Designing a minibinder for a zinc ribbon domain-containing protein

The target is a zinc ribbon domain-containing protein from Anaerotignum sp. MB30-C6. Its site is a helical surface with a small nonpolar patch among charged and polar side chains.

Target sequence: MARYIDADIAEKSLRQYAEQKHANGEIELANGILKAVCKLRTLPSADVKEVVRGGWIEHINSYENYCECSRCGYIPDSPLDETNFCPNCGAGMGVE

Starting binder, 72 residues: SSEDAAANQDLIDFFKDEGNELIAQGDKDPDDVASFKESVETAERMIRSGVASNAEIFAAILKILDALLALP

Structure prediction before any mutation:
């Protein structure tokens, strides 16, 4: 199974690590880390989509019995069908 | 020290090689190319001066990396 990372987050983390090592006198290690940051940019980017977050808004009372996606307003056939992702817009419903 | 200066120049040379390869592609913003070349010149001038600290030179080298990463 392929794993994906956010290249911008990885770059920032590695740069901070290199700065820490440089300040501690580990110059060769710091330089090697920065070379790796540069090489990270030569890797091809994956075509992935960022997960959009949402939630199920419940209208369950004496007069109403449905739920809807907070992002797009989709109403499943049953309010018991509060899935981990909205089937209409793909929003993640509180799952990490 | 002479070992520190060599290590700093080695890293700069690595970034120069990477940046010059990207520039040779011919599709870069001229302002970004100029910023990259200026950042390299600044860092190399610090090394030649003999009075810049390793921390100052490293900060200048980080600016080279910033300019390099802005080229794509």
């Amino acid at each position: 199974m392929a794993r994906y990372i956010d290249a911008d987050i990885a770059e920032k983390s590695l740069r901070q690590y290199a700065e820490q090592k440089h300040a501690n006198g580990e110059i060769e290690l710091a330089n090697g880390i920065l070379k790796a940051v540069c090489k990270l940019r030569t890797l091809p980017s994956a075509d992935v989509k960022e997960v959009v977050r949402g939630g199920w808004i419940e209208h369950i009372n004496s007069y109403e019995n449905y739920c809807e996606c907070s992002r797009c307003g989709y109403i499943p056939d049953s309010p018991l069908d509060e899935t981990n992702f909205c089937p209409n817009c793909g929003a993640g419903m509180g799952v990490e | 020290s002479s070992e520190d200066a060599a290590a700093n120049q080695d890293l700069i040379d690595f970034f120069k090689d990477e940046g010059n390869e990207l520039i040779a592609q011919g599709d870069k913003d001229p302002d970004d190319v100029a910023s990259f070349k200026e950042s390299v010149e600044t860092a190399e001038r610090m090394i030649r001066s003999g009075v810049a600290s390793n921390a100052e030179i490293f900060a200048a080298i980080l600016k080279i990396l910033d300019a390099l990463l802005a080229l794509p």

The binder lays its first and third helices across target Leu34 and Cys38, which are flanked by Arg15, Lys35, Lys39 and Arg41. All structures and binding outcomes here are computed predictions, not measurements. Below, binder residues are spelled out, while target residues take three-letter names. The starting design serves as the first lead.

The first candidate changes phenylalanine 15 to asparagine, phenylalanine 58 to leucine and leucine 65 to alanine. Both rings rest on Leu34, and leucine 65 on Arg15. The predicted effect is strongly negative. No reliable binding arrangement emerges, probably because so much nonpolar surface disappears.

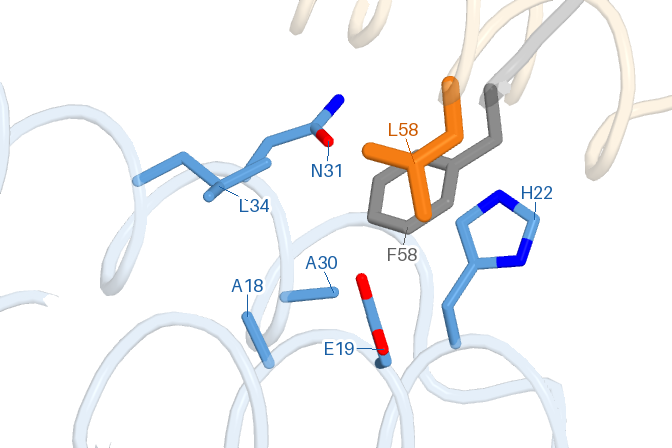
Phenylalanine 58 to leucine near Glu19, His22 and Leu34, with the old side chain gray, the new one orange and target residues blue. These views use one predicted model apiece and draw its polar contacts as dashes; the text follows the consensus of the predictions, so the two can differ.

The next changes glutamate 3 to arginine, phenylalanine 58 to tyrosine and leucine 69 to phenylalanine. The glutamate has no steady partner, the ring touches Glu19, His22, Ala30 and Leu34, and the leucine meets Arg41. Predicted binding is essentially unchanged, so the lead stays. Arginine 3 forms a salt bridge with Glu28, tyrosine 58 hydrogen-bonds to the Glu19 backbone, and phenylalanine 69 also reaches Glu11, Val37 and Cys38. Packing lost at binder positions 15 and 62 may offset these gains.

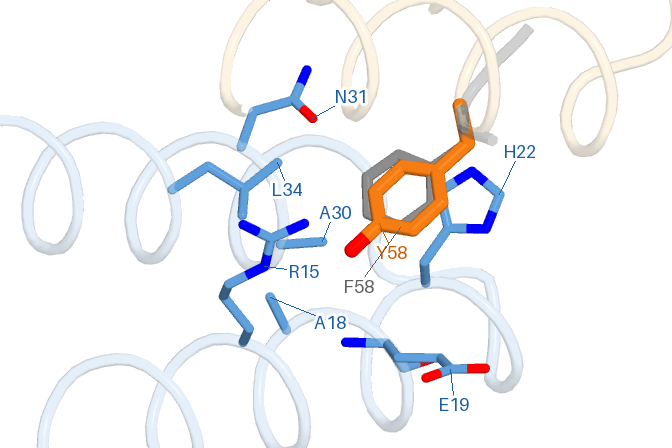
Phenylalanine 58 to tyrosine beside Glu19, His22 and Leu34.

Phenylalanine 14 to tyrosine comes with leucine 65 to arginine and aspartate 66 to threonine. The ring spans Lys35, Cys38 and Lys39, while the other two engage Arg15. This is predicted to impair binding severely, leaving the binder's placement uncertain. Adding positive charge near Arg15 while removing its acidic partner is a plausible cause.

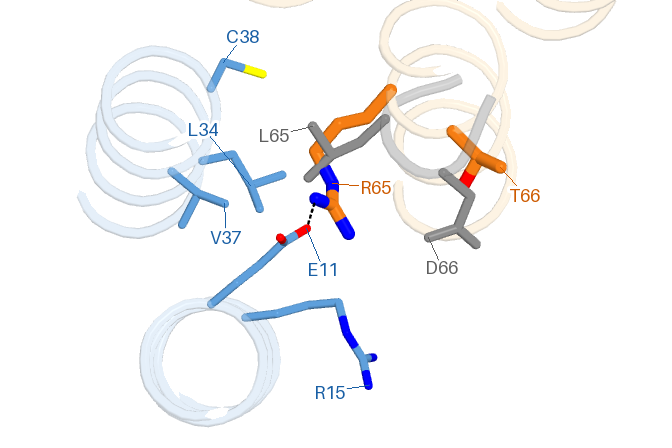
Leucine 65 to arginine and aspartate 66 to threonine near Glu11 and Arg15.

Another candidate changes phenylalanine 14 to methionine, glutamate 18 to aspartate and alanine 55 to glycine. The first two contact Cys38 and Lys39, and the alanine grazes His22. The predicted effect is sharply negative. Both methionine and aspartate keep Cys38 but lose Lys39, suggesting that the broad ring and longer acid supply needed reach.

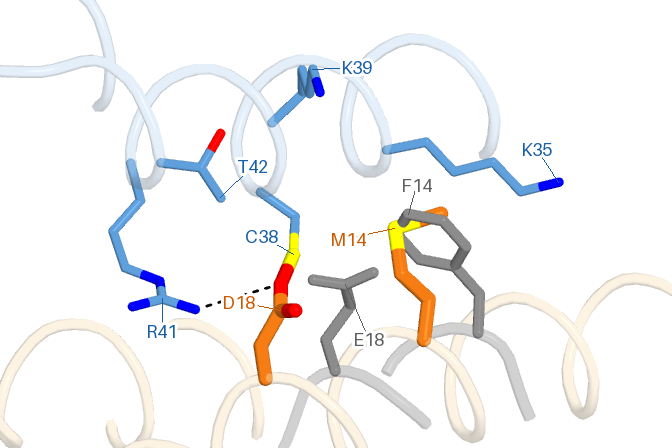
Phenylalanine 14 to methionine and glutamate 18 to aspartate beside Cys38 and Lys39.

Phenylalanine 14 to methionine is then combined with phenylalanine 15 to valine and asparagine 54 to alanine. The rings share Cys38, and the asparagine brushes His22. The edits are predicted to impair binding greatly. No dependable complex results, perhaps because smaller side chains cover the nonpolar patch poorly.

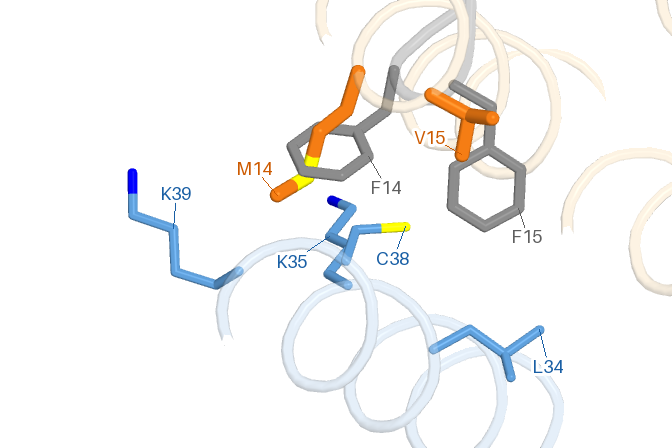
Phenylalanine 14 to methionine and phenylalanine 15 to valine near Leu34 and Cys38.

Next come alanine 7 to valine, aspartate 10 to tyrosine and leucine 65 to isoleucine. The originals provide, respectively, a backbone hydrogen bond to Asn31, a salt bridge to Lys35 and contact with Arg15. The predicted effect is strongly negative, and the binder's position is unresolved. Losing the acid may matter, as may adding two beta-branched residues, which fit helices less comfortably.

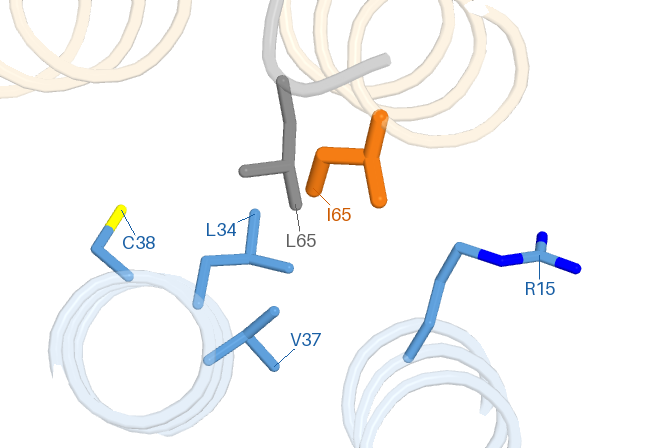
Leucine 65 to isoleucine among Arg15, Leu34 and Val37.

The following candidate changes phenylalanine 14 to methionine, phenylalanine 15 to methionine and leucine 62 to phenylalanine. The rings cover Cys38, and the leucine touches Glu19 and Leu34. Together the edits are predicted to impair binding badly, with no trustworthy arrangement. Since all three replacements are nonpolar, shape appears to matter as well as hydrophobicity.

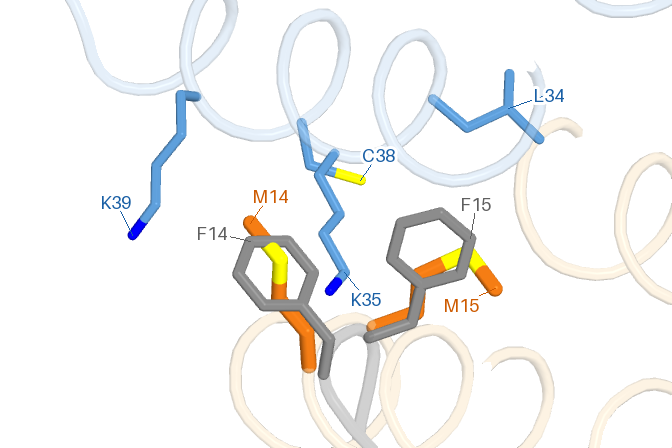
Phenylalanines 14 and 15 to methionine beside Leu34, Lys35 and Cys38.

Glutamate 18 to methionine, asparagine 54 to aspartate and aspartate 66 to leucine replace the partners of Lys39, His22 (a faint contact) and Arg15. The predicted effect is heavily negative. The binder finds no clear position, plausibly because two salt bridges vanish together.

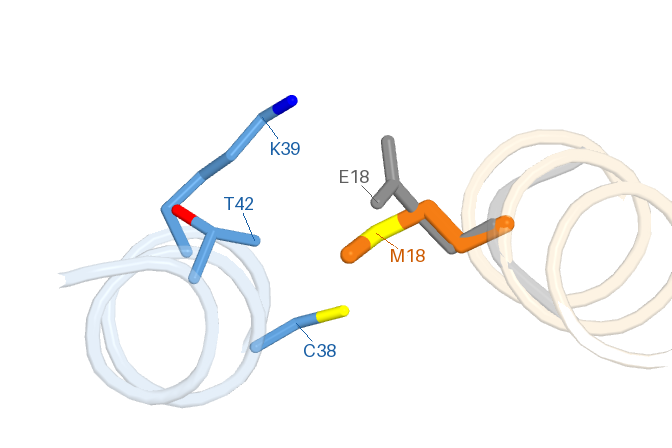
Glutamate 18 to methionine, overlaid on the lead's pose, near Cys38 and Lys39.

Glutamate 3 to arginine and phenylalanine 58 to tyrosine return, now with leucine 69 to isoleucine. As before, the glutamate is unpaired, the ring lies by His22 and Leu34, and the leucine meets Arg41. This candidate is predicted to improve binding and becomes the current lead, carrying all three edits forward. Arginine 3 pairs with Glu28, tyrosine 58 keeps His22 and Leu34, isoleucine 69 keeps Arg41, and leucine 65 gains Cys38. Only position 69 differs from the second candidate, so isoleucine is favored over phenylalanine in this setting, perhaps because it lets its neighbors settle better.

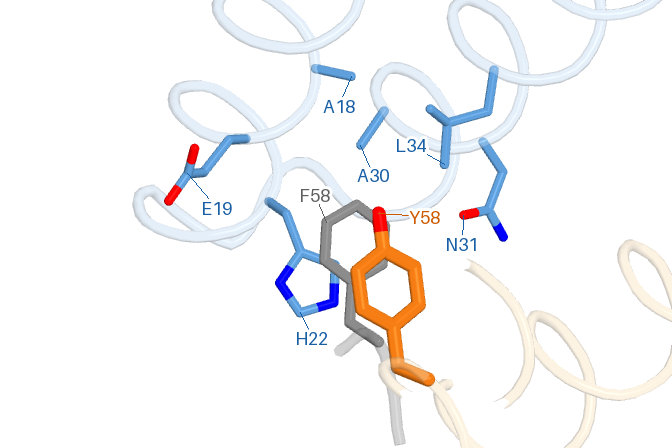
Phenylalanine 58 to tyrosine near His22, Ala30 and Leu34.

On this lead come alanine 7 to serine, isoleucine 12 to alanine and alanine 34 to arginine. Only alanine 7 has a steady partner, Asn31. The predicted effect is neutral, and the edits are dropped. Serine merely skims Ile27, Glu28 and Asn31, so the backbone hydrogen bond seems dispensable here.

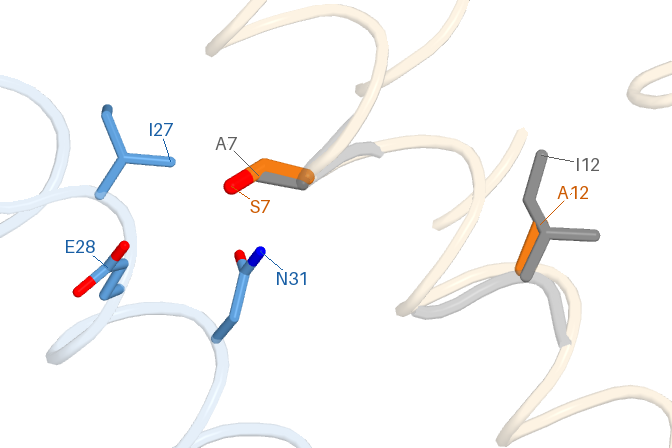
Alanine 7 to serine and isoleucine 12 to alanine, with Ile27, Glu28 and Asn31.

Leucine 11 to arginine accompanies aspartate 66 to glutamate and isoleucine 69 to leucine. Leucine 11 lies against Asn31 and Lys35, and the others meet Arg15 and Arg41. The set is predicted to impair binding severely and yields no credible complex. Arginine is the likeliest culprit, bringing positive charge beside Lys35, though it is not tested alone.

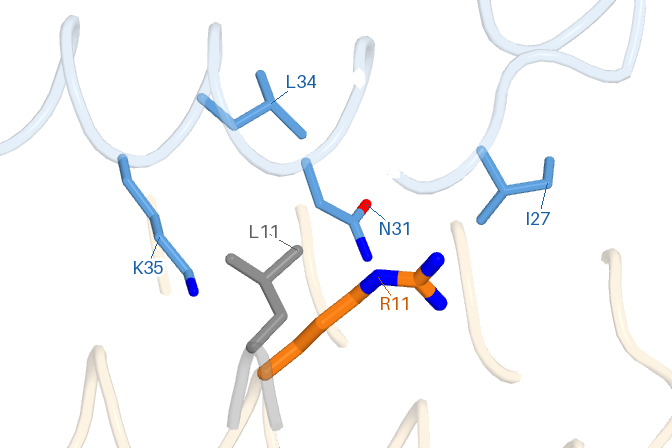
Leucine 11 to arginine, overlaid on the lead's pose, near Asn31 and Lys35.

Alanine 7 to valine, glutamate 18 to proline and isoleucine 69 to threonine alter residues touching Asn31, Lys39 and Arg41, respectively. The predicted effect is strongly negative. Valine meets Glu28 and threonine hydrogen-bonds to Arg41, but the Lys39 salt bridge goes and leucine 68 leaves Cys38. Proline may also distort the first helix.

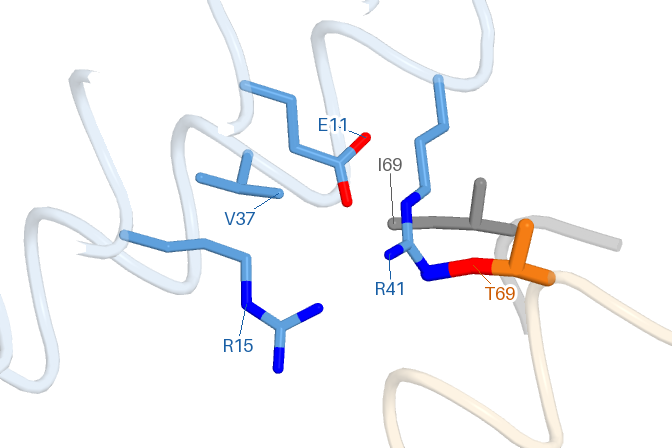
Isoleucine 69 to threonine beside Val37 and Arg41.

A further candidate changes aspartate 4 to glutamate, phenylalanine 14 to proline and leucine 22 to threonine. The aspartate grazes Ile27, the ring spans Lys35, Cys38 and Lys39, and the leucine touches Thr42. The candidate is predicted to impair binding greatly, with no settled placement. Proline probably costs both the ring's packing and helix regularity.

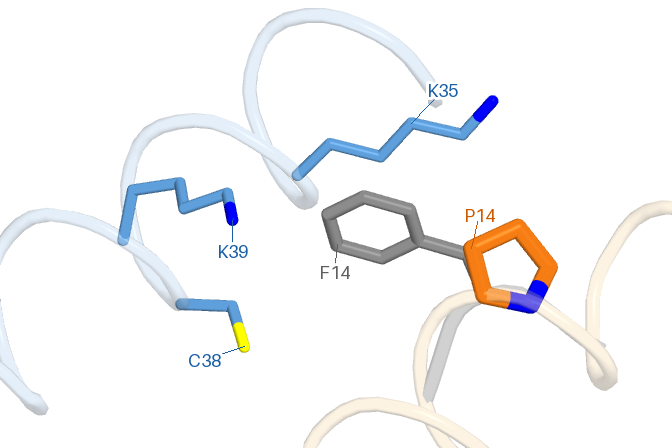
Phenylalanine 14 to proline, overlaid on the lead's pose, near Lys35, Cys38 and Lys39.

Leucine 11 to phenylalanine joins leucine 65 to tyrosine and aspartate 66 to asparagine. Leucine 11 contacts Asn31 and Lys35, leucine 65 contacts Arg15 and Cys38, and the aspartate pairs with Arg15. The predicted effect is sharply negative. Phenylalanine adds Leu34 and tyrosine hydrogen-bonds to Glu11, but the tyrosine leaves Cys38 and asparagine scarcely reaches Arg15. The new contacts apparently cannot repay the lost salt bridge and central packing.

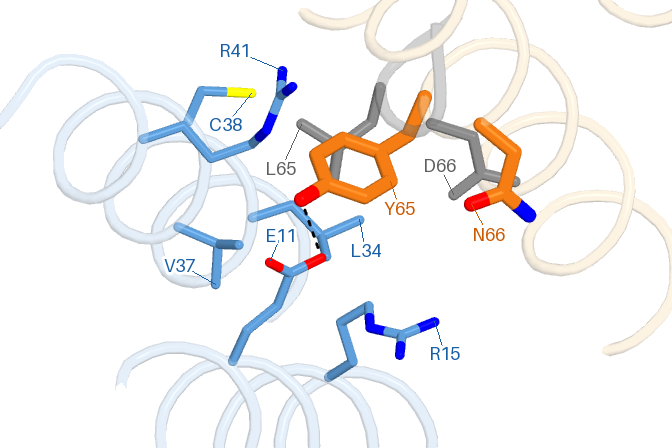
Leucine 65 to tyrosine and aspartate 66 to asparagine near Glu11, Arg15 and Arg41.

In the loops, aspartate 27 to glycine, alanine 52 to serine and proline 72 to leucine are tried together. Only the proline steadily touches the target, at Thr42. Predicted binding holds level, and the current lead stands. Leucine adds Arg41, but packing at a potentially mobile chain end may count for little.

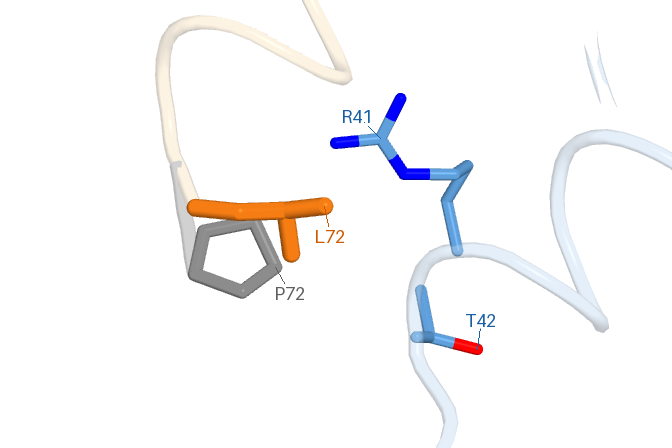
Proline 72 to leucine beside Arg41 and Thr42.

The next candidate changes aspartate 4 to glutamate, phenylalanine 15 to lysine and tyrosine 58 to histidine. The aspartate skims Ile27, the phenylalanine covers Leu34 and Cys38, and the tyrosine lies against His22 and Leu34. These edits are predicted to impair binding severely, and the complex is left ill defined. A charge and a smaller polar ring probably make poor partners for the nonpolar patch.

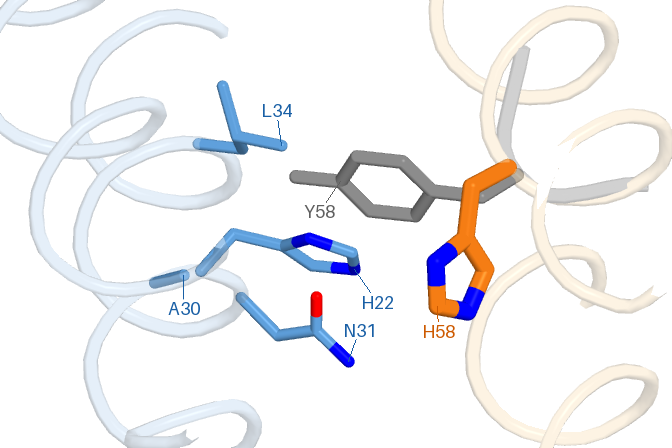
Tyrosine 58 to histidine, overlaid on the lead's pose, near His22 and Leu34.

Leucine 22 to phenylalanine comes with alanine 55 to serine and isoleucine 61 to leucine. Of these, only leucine 22 has a steady partner, Thr42. The predicted effect is positive, and all three edits are kept. Phenylalanine stays on Thr42, serine brushes His22 and leucine 61 grazes Asn31. Phenylalanine 15 loses Leu34, while aspartate 66 no longer sits close to the like-charged Glu11. Fuller coverage of Thr42 may help, but the contacts do not clearly explain the gain.

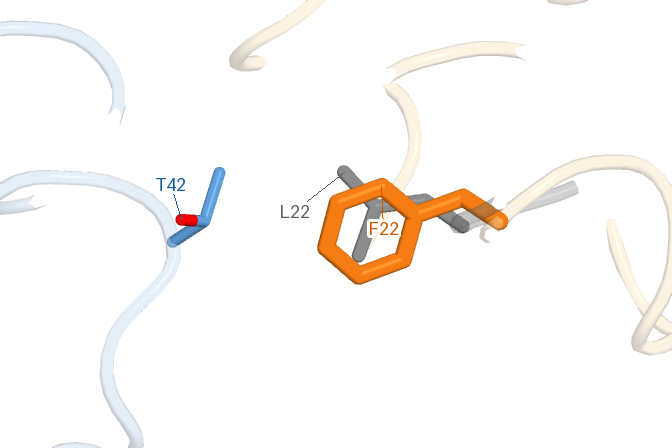
Leucine 22 to phenylalanine beside Thr42.

This candidate is the best overall, with a confidently modelled interface and far better predicted binding than the start. It carries arginine 3, phenylalanine 22, serine 55, tyrosine 58, leucine 61 and isoleucine 69.

Final binder: SSRDAAANQDLIDFFKDEGNEFIAQGDKDPDDVASFKESVETAERMIRSGVASNSEIYAALLKILDALIALP

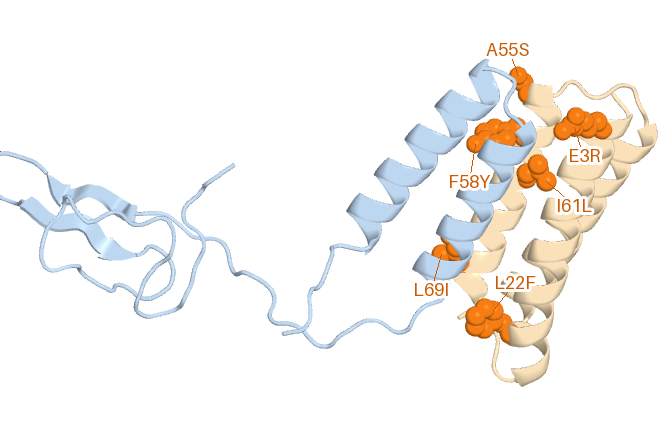
The whole final complex, with the target pale blue, the binder pale orange and the side chains that differ from the start as orange spheres.

The predictions favor a well-fitted nonpolar face over Leu34 and Cys38: phenylalanines at binder positions 14 and 15, a large aromatic ring at 58, and leucines at 11, 62, 65 and 68. Isoleucine 69 and phenylalanine 22 extend it to Arg41 and Thr42. Around it they favor complementary charges, with aspartate 10 facing Lys35, glutamate 18 facing Lys39, aspartate 66 facing Arg15 and arginine 3 facing Glu28. Because the edits come in groups, most individual roles remain inferences. The patterns to avoid are shrinking the central rings, putting charge into the nonpolar face, removing the acids that meet the basic rim, and placing proline within the first helix.